Target, a bacterial HEPN domain-containing protein: MKSETKIWLDYAEENLKSSKILLDNKLYNPSLQNTQQSVEKALKAIVVEYGINLKRTHDILELKYLLQRKDIIVNISDDECDLLNAIYLPSKYPMLGNHL

Starting nanobody, numbered sequentially along the chain: DVQLVESGGGLVNPGGSLRLSCAASGRTISDYAVGWFRQAPGKEREFVVAIAAFGLTVDAVSLEGRFTISRDNAKNTVYLQINSLRPEDTAVYYCASSGGPYAGLFVPTDNYDYWGQGTLVTVSS

This is the structural model for those sequences.
Amino acid sequence: MKSETKIWLDYAEENLKSSKILLDNKLYNPSLQNTQQSVEKALKAIVVEYGINLKRTHDILELKYLLQRKDIIVNISDDECDLLNAIYLPSKYPMLGNHL
Amino acid sequence: DVQLVESGGGLVNPGGSLRLSCAASGRTISDYAVGWFRQAPGKEREFVVAIAAFGLTVDAVSLEGRFTISRDNAKNTVYLQINSLRPEDTAVYYCASSGGPYAGLFVPTDNYDYWGQGTLVTVSS
């Protein structure tokens, strides 16, 4: 495992732990934000490990198709990717989230 | 002690389906990524599919979606559903548990800490 891959995995695991703690305390929005970040970072770890050029993106669907072009199938539906992406946008840009 | 025990292997006809089980003890399997591997006679052990946190799964493109991993946390068990079985699927199937919630998404076998003894699947020709 590459050292950069381990860095991404360590961050993904921190977000996972945070998501669980926040959920246990009924802090649903921060829990969802940490869930999205955990998945994004786990996908970026795979991208880095296989030598794929890492994009500066928060788009889960883009990461999924990047990996698919390298014969790695990530089993997240397009609708689930869109849901995770929607979690990211409101949390980063609260004014946009007011339309949801 | 962590133990992984595969079961459900056997002889099946081409086009058939089979479900393998990997019962874990000594570890809460939902906290770790779990992978399925297979080894055909005279070949190297190869990655099949893995499941990680949030139910995230990754599989090998060459398997054409015929292999589905799932997890039952109440039973501390991981399953491999194999559909549309082919003679080339004949192999010993192993489950393995990684050291973390995502680390088992990577193909190299050295990312896995614990291995089962395997269960034989034979697809008749």

All structures and changes in binding described here are predictions, not measurements.

Step 1. What does V58I + P101L + Y102W do? In the binder's CDR2, Val58 touches target Val74. In CDR3, Pro101 rests on target Glu13 and Leu16, while Tyr102 contacts Ala12, Ser38 and Ala42, hydrogen-bonding to Ser38.

Result: The variant ranks about the same and is not kept. Ile58 adds target Ile72, Trp102 adds Val39, and Leu101 and Trp102 form backbone hydrogen bonds with Glu13. The extra contacts bring no clear predicted gain.

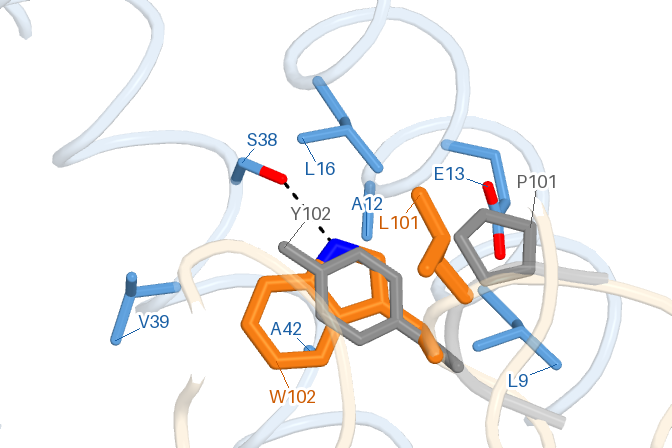
Y102W and P101L near target Glu13, Leu16 and Ser38, with old side chains gray, new ones orange and target residues blue. Here and below, any dashes link polar atoms that lie close in one sampled model; some don't hold up in repeat predictions, and the text doesn't count them.

Step 2. How does D31K + F54M fare? Asp31 in CDR1 forms a salt bridge with target Lys20, and Phe54 in CDR2 covers target Leu16, Thr35, Ser38 and Val39.

Result: It ranks worse. Lys31 has no lasting partner, and Met54 only grazes target Leu16 and Val39. The lost charge pair, the thinner packing or both may be responsible.

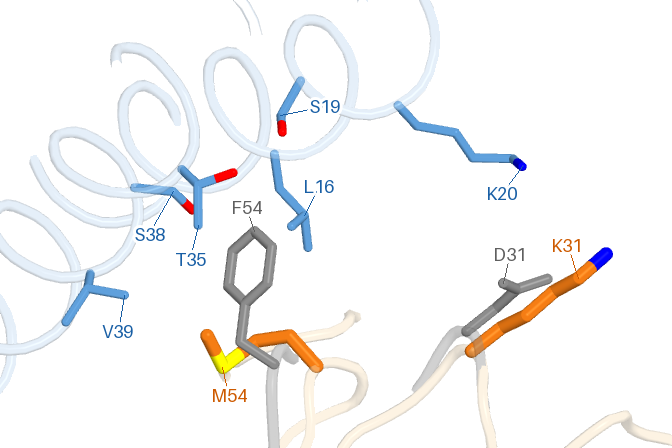
F54M and D31K near target Leu16, Lys20 and Val39.

Step 3. What about Y102W + F106I? Tyr102 sits against target Ala12, Ser38 and Ala42, and Phe106 in CDR3 spans target Thr5, Leu9, Ala45, Ile46 and Glu49.

Result: The pair is predicted to stabilize the complex and becomes the best design so far. Trp102 retains the bond to target Ser38 and adds Val39, while Ile106 gives up only Leu9. The larger ring may fill its site better, though neither edit is tested alone.

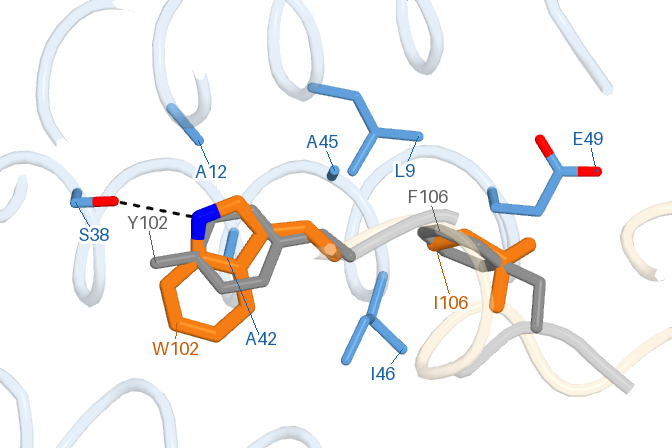
F106I and Y102W near target Leu9, Ser38 and Ile46.

Step 4. What follows from L56P + V58S? In CDR2, Leu56 lies against target Val74 and Ile76, and Val58 against Val74.

Result: The variant is much less likely to bind, by the model, which finds no reliable pose. Proline constrains the backbone and serine is small and polar, so either could weaken packing on this hydrophobic stretch.

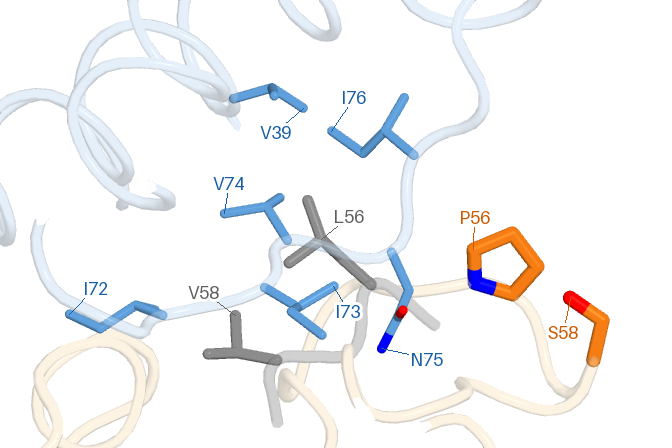
L56P and V58S, laid onto the earlier design's pose, near target Val74 and Ile76.

Step 5. How does A53V + P101S + A103R compare? The binder's Ala53 touches target Leu16, Pro101 touches Glu13 and Leu16, and Ala103 brushes Leu9.

Result: The set is computed to be unfavorable. Val53 still meets target Leu16, but Ser101 trades its packing for a backbone hydrogen bond with Glu13, and Arg103 lands near Lys6. Charge repulsion and lost packing are plausible causes.

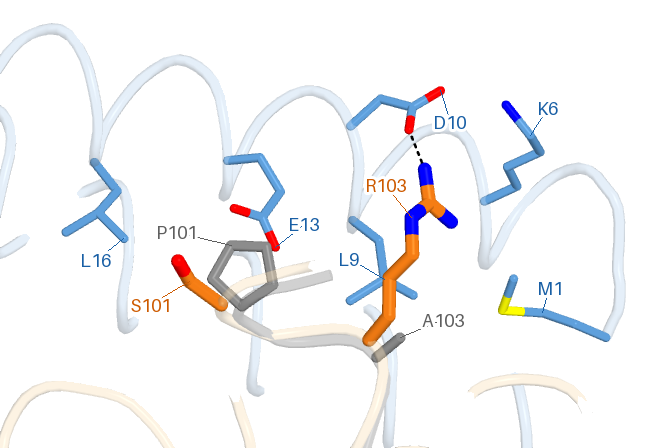
P101S and A103R near target Lys6, Glu13 and Leu16.

Step 6. What happens with L56F + I106F? Leu56 contacts target Val74 and Ile76, and Ile106 contacts Thr5, Ala45, Ile46 and Glu49.

Result: The design ranks far worse. Phe56 exchanges target Val74 for Val39, and Phe106 regains Leu9 but loses Thr5 and Glu49. Since the starting design accommodates Phe106, the ring at 56 is the likelier problem.

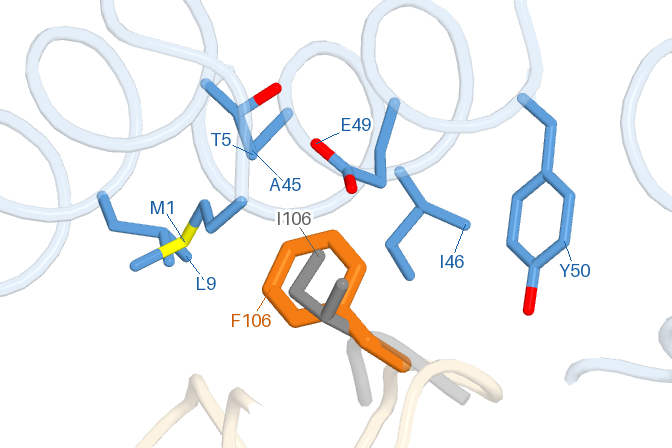
I106F near target Thr5, Leu9, Ile46 and Glu49.

Step 7. What does F54I + L105I + P108G change? Phe54 covers the target patch around Leu16 and Val39. In CDR3, Leu105 touches target Ile46 and Pro108 skims Tyr50.

Result: The ranking hardly moves, and the edits are dropped. Ile54 only brushes target Leu16 and Thr35, Ile105 adds Ala42, and Gly108 has no stable contact. The ring at 54 may be dispensable, or Ile105 may compensate.

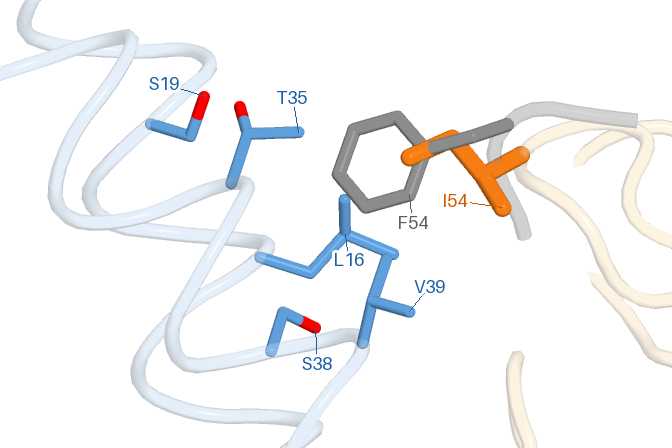
F54I near target Leu16, Thr35 and Val39.

Step 8. How about F54H + T57L + P101Y? Phe54 and Pro101 both touch target Leu16, while Thr57 in CDR2 hydrogen-bonds to target Asn75 through backbone and side chain.

Result: This is computed to be strongly unfavorable, with no dependable pose. Leucine lacks threonine's hydroxyl, histidine is more polar than phenylalanine, and tyrosine needs more room than proline. Any of these could matter.

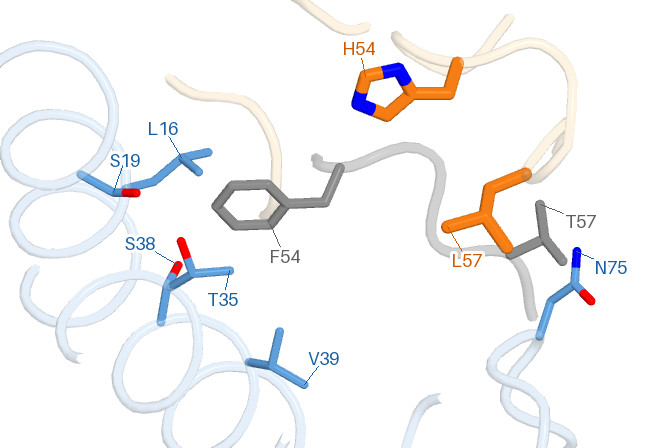
T57L and F54H near target Asn75, Leu16 and Val39.

Step 9. Where does F54L + G100S + W102N lead? Phe54 and Trp102 share target Ser38 and Val39, and Gly100 in CDR3 has no regular target partner.

Result: It ranks far worse, and its placement is uncertain. Asparagine probably cannot replace tryptophan's broad nonpolar face, although losing the flexible glycine could also distort the loop.

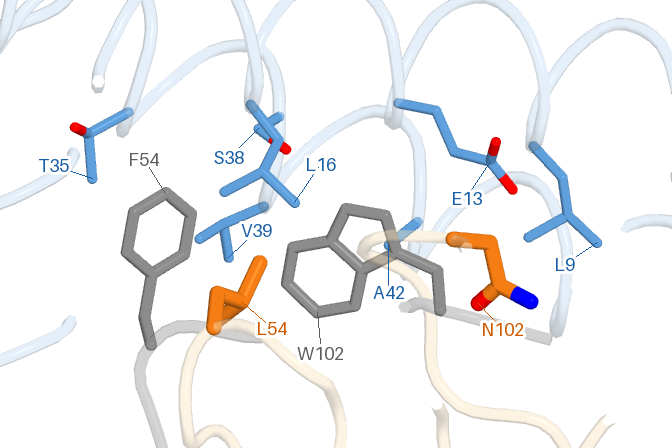
W102N and F54L, laid onto the earlier design's pose, near target Leu16, Ser38 and Ala42.

Step 10. What is the effect of F54S + T57V? Phe54 covers the target's Leu16 patch, and Thr57 bonds to target Asn75.

Result: By the model, binding becomes far less likely, and no convincing pose emerges. Serine offers little hydrophobic surface, and valine copies threonine's shape without its hydroxyl, so both contacts may suffer.

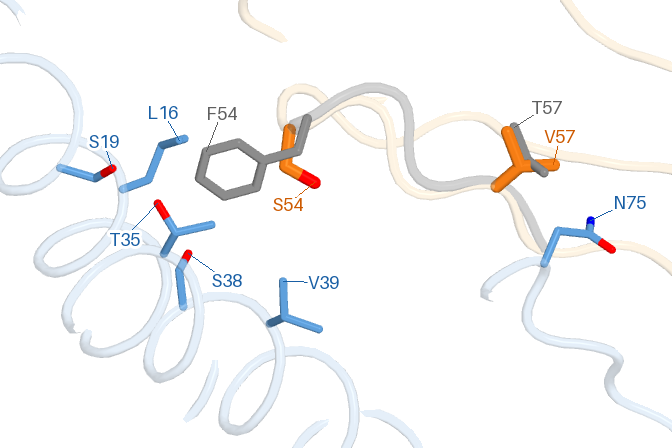
F54S and T57V, laid onto the earlier design's pose, near target Leu16 and Asn75.

Step 11. How does A53L + L56I perform? Ala53 meets target Leu16, and Leu56 meets Val74 and Ile76.

Result: These edits are predicted to destabilize the complex greatly. Leu53 still touches target Leu16, while Ile56 shifts from Val74 to Val39. The contacts hardly explain so large a drop, though added bulk at 53 or altered branching at 56 might strain CDR2.

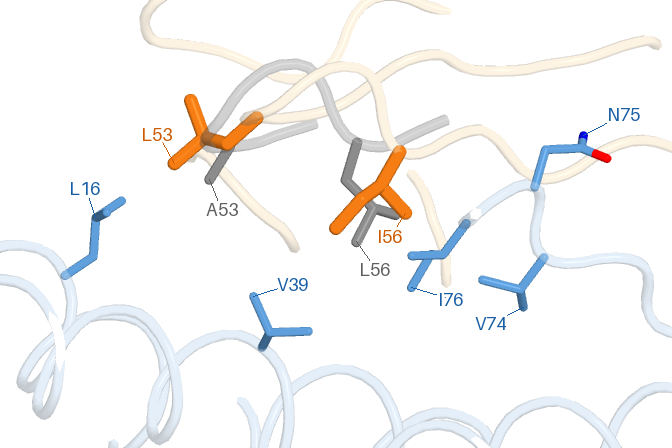
L56I and A53L near target Leu16, Val39 and Val74.

Step 12. What comes of F54L + L56G + T57P? These binder positions contact the target's Leu16 patch, Val74 and Ile76, and Asn75, respectively.

Result: The variant ranks far worse and cannot be placed reliably. Glycine removes a hydrophobic side chain, and proline has neither a hydroxyl nor a backbone NH, which probably disrupts pairing with target Asn75.

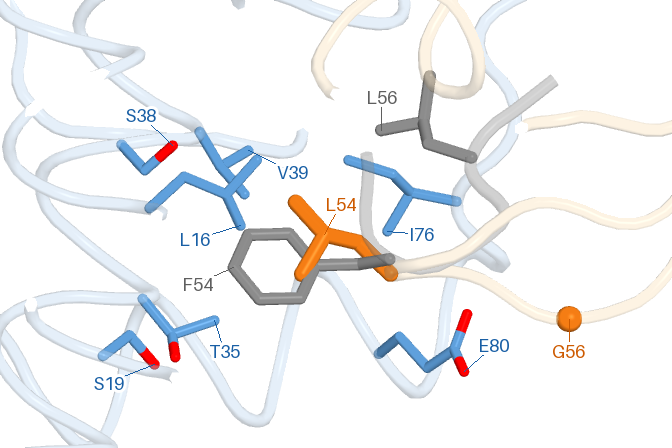
F54L and L56G near target Leu16, Val39 and Ile76.

Step 13. What does F54L + V58I do? Phe54 touches target Leu16, Thr35, Ser38 and Val39, and Val58 touches Val74.

Result: The pair is computed to be favorable and is carried forward. Leu54 retains only target Leu16, while Ile58 reaches Ile72 as well as Val74. That added packing may help, although the same edit brings no net gain in step 1. The losses in steps 9 and 12 now seem attributable to the edits accompanying F54L.

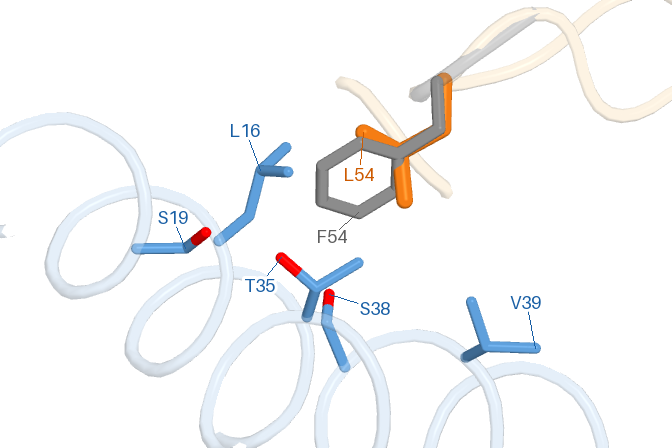
F54L near target Leu16, Thr35 and Val39.

Step 14. How does L54F + L105I compare? Leu54 touches target Leu16, and Leu105 touches Ile46.

Result: The prediction is essentially unchanged, so the best design so far stands. Phe54 recovers target Thr35, Ser38 and Val39, and Ile105 adds Leu9 and Ala42. Both positions appear to accept more than one hydrophobic shape.

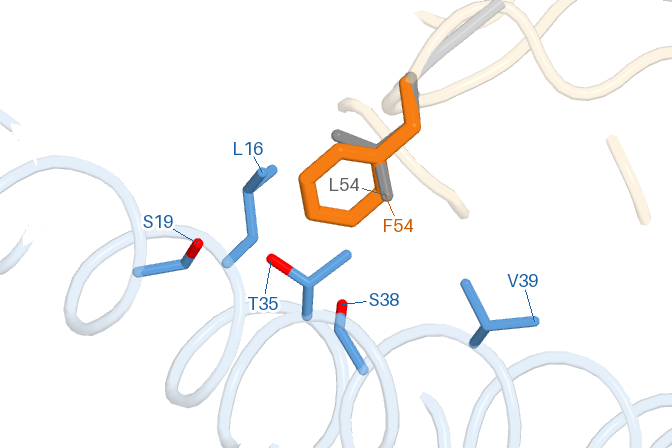
L54F near target Leu16, Ser38 and Val39.

Step 15. What about I58K + W102Y? Ile58 lies on target Ile72 and Val74, and Trp102 on Ala12, Ser38, Val39 and Ala42.

Result: The design is far less likely to bind, by the model, and has no trustworthy pose. Tyr102 is accommodated in the starting design, so suspicion falls on Lys58, which would bring a charge to a nonpolar surface.

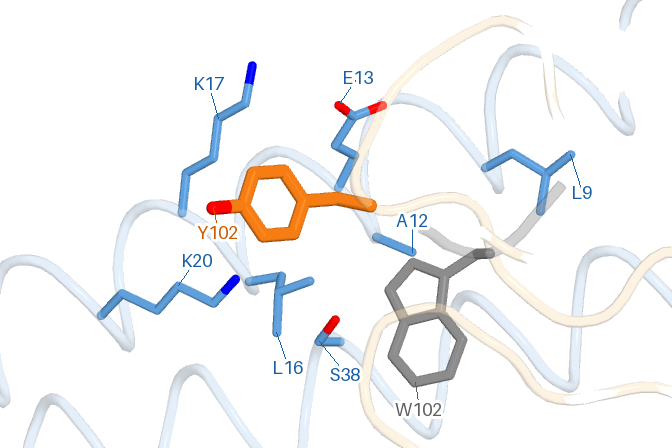
W102Y, laid onto the earlier design's pose, near target Ala12, Glu13 and Ser38.

Step 16. What happens with L56Y + N111G? Leu56 contacts target Val74 and Ile76, and Asn111 in CDR3 contacts target Met1.

Result: A large destabilization is predicted. Gly111 only grazes target Met1, and Tyr56 moves from Val74 to Val39, as Phe56 and Ile56 do. The repeated pattern suggests that this site suits leucine's particular shape.

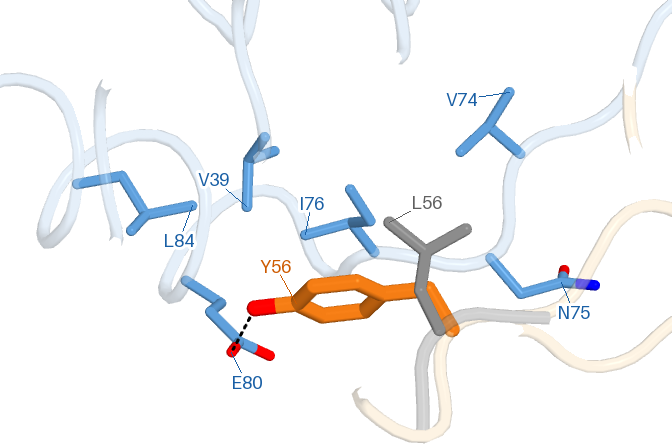
L56Y near target Val39, Val74 and Ile76.

Step 17. How does V107P + P108R + N111S fare? In CDR3, Val107 brushes target Tyr50, Pro108 has no consistent contact, and Asn111 touches Met1.

Result: The variant ranks better and is kept. Pro107 nestles against target Tyr50 and Ile72, and Arg108 forms a salt bridge with Glu49. These gains probably outweigh Ser111's fainter contact with Met1 and Leu56's loss of Val74.

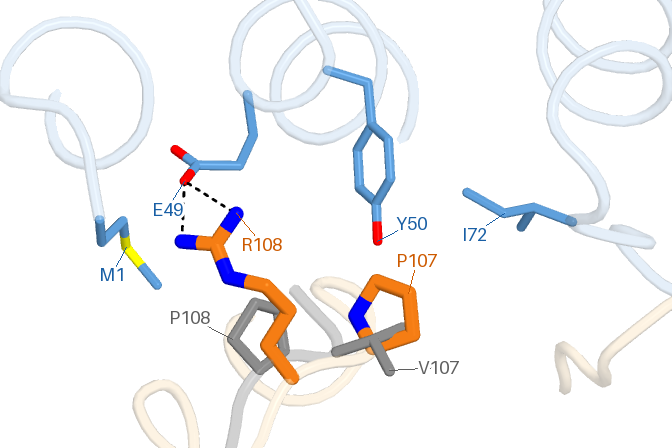
P108R and V107P near target Glu49, Tyr50 and Ile72.

The best design overall combines Y102W + F106I, F54L + V58I and V107P + P108R + N111S. It ranks far better than the start, and its predicted interface is confident.

Final sequence: DVQLVESGGGLVNPGGSLRLSCAASGRTISDYAVGWFRQAPGKEREFVVAIAALGLTIDAVSLEGRFTISRDNAKNTVYLQINSLRPEDTAVYYCASSGGPWAGLIPRTDSYDYWGQGTLVTVSS

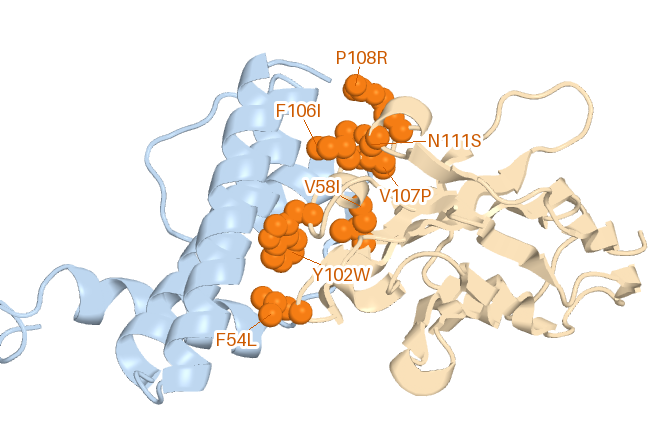
The final complex, with the target pale blue, the binder pale orange and side chains that differ from the start as orange spheres.

The predictions favor a binder that pairs with the target's strand and covers the neighboring helices. Along the strand, binder Thr57, Asp59 and Val61 make backbone hydrogen bonds with target Asn75, Ile73 and Asp71, while Leu56 and Ile58 pack on Ile76, Ile72 and Val74. On the helices, the model favors a hydrophobic residue at 54 against target Leu16, a large aromatic at 102 bonding to Ser38, and aliphatic residues at 105 and 106 against Ile46. Pro107 on target Tyr50 and Arg108 opposite Glu49 complete the interface.

The predictions disfavor replacing binder Leu56 or Thr57, enlarging Ala53, putting polar residues at 54 or 58, a small one at 102, or positive charges near target Lys6 and Lys20. Because edits always come in groups, these preferences remain inferences.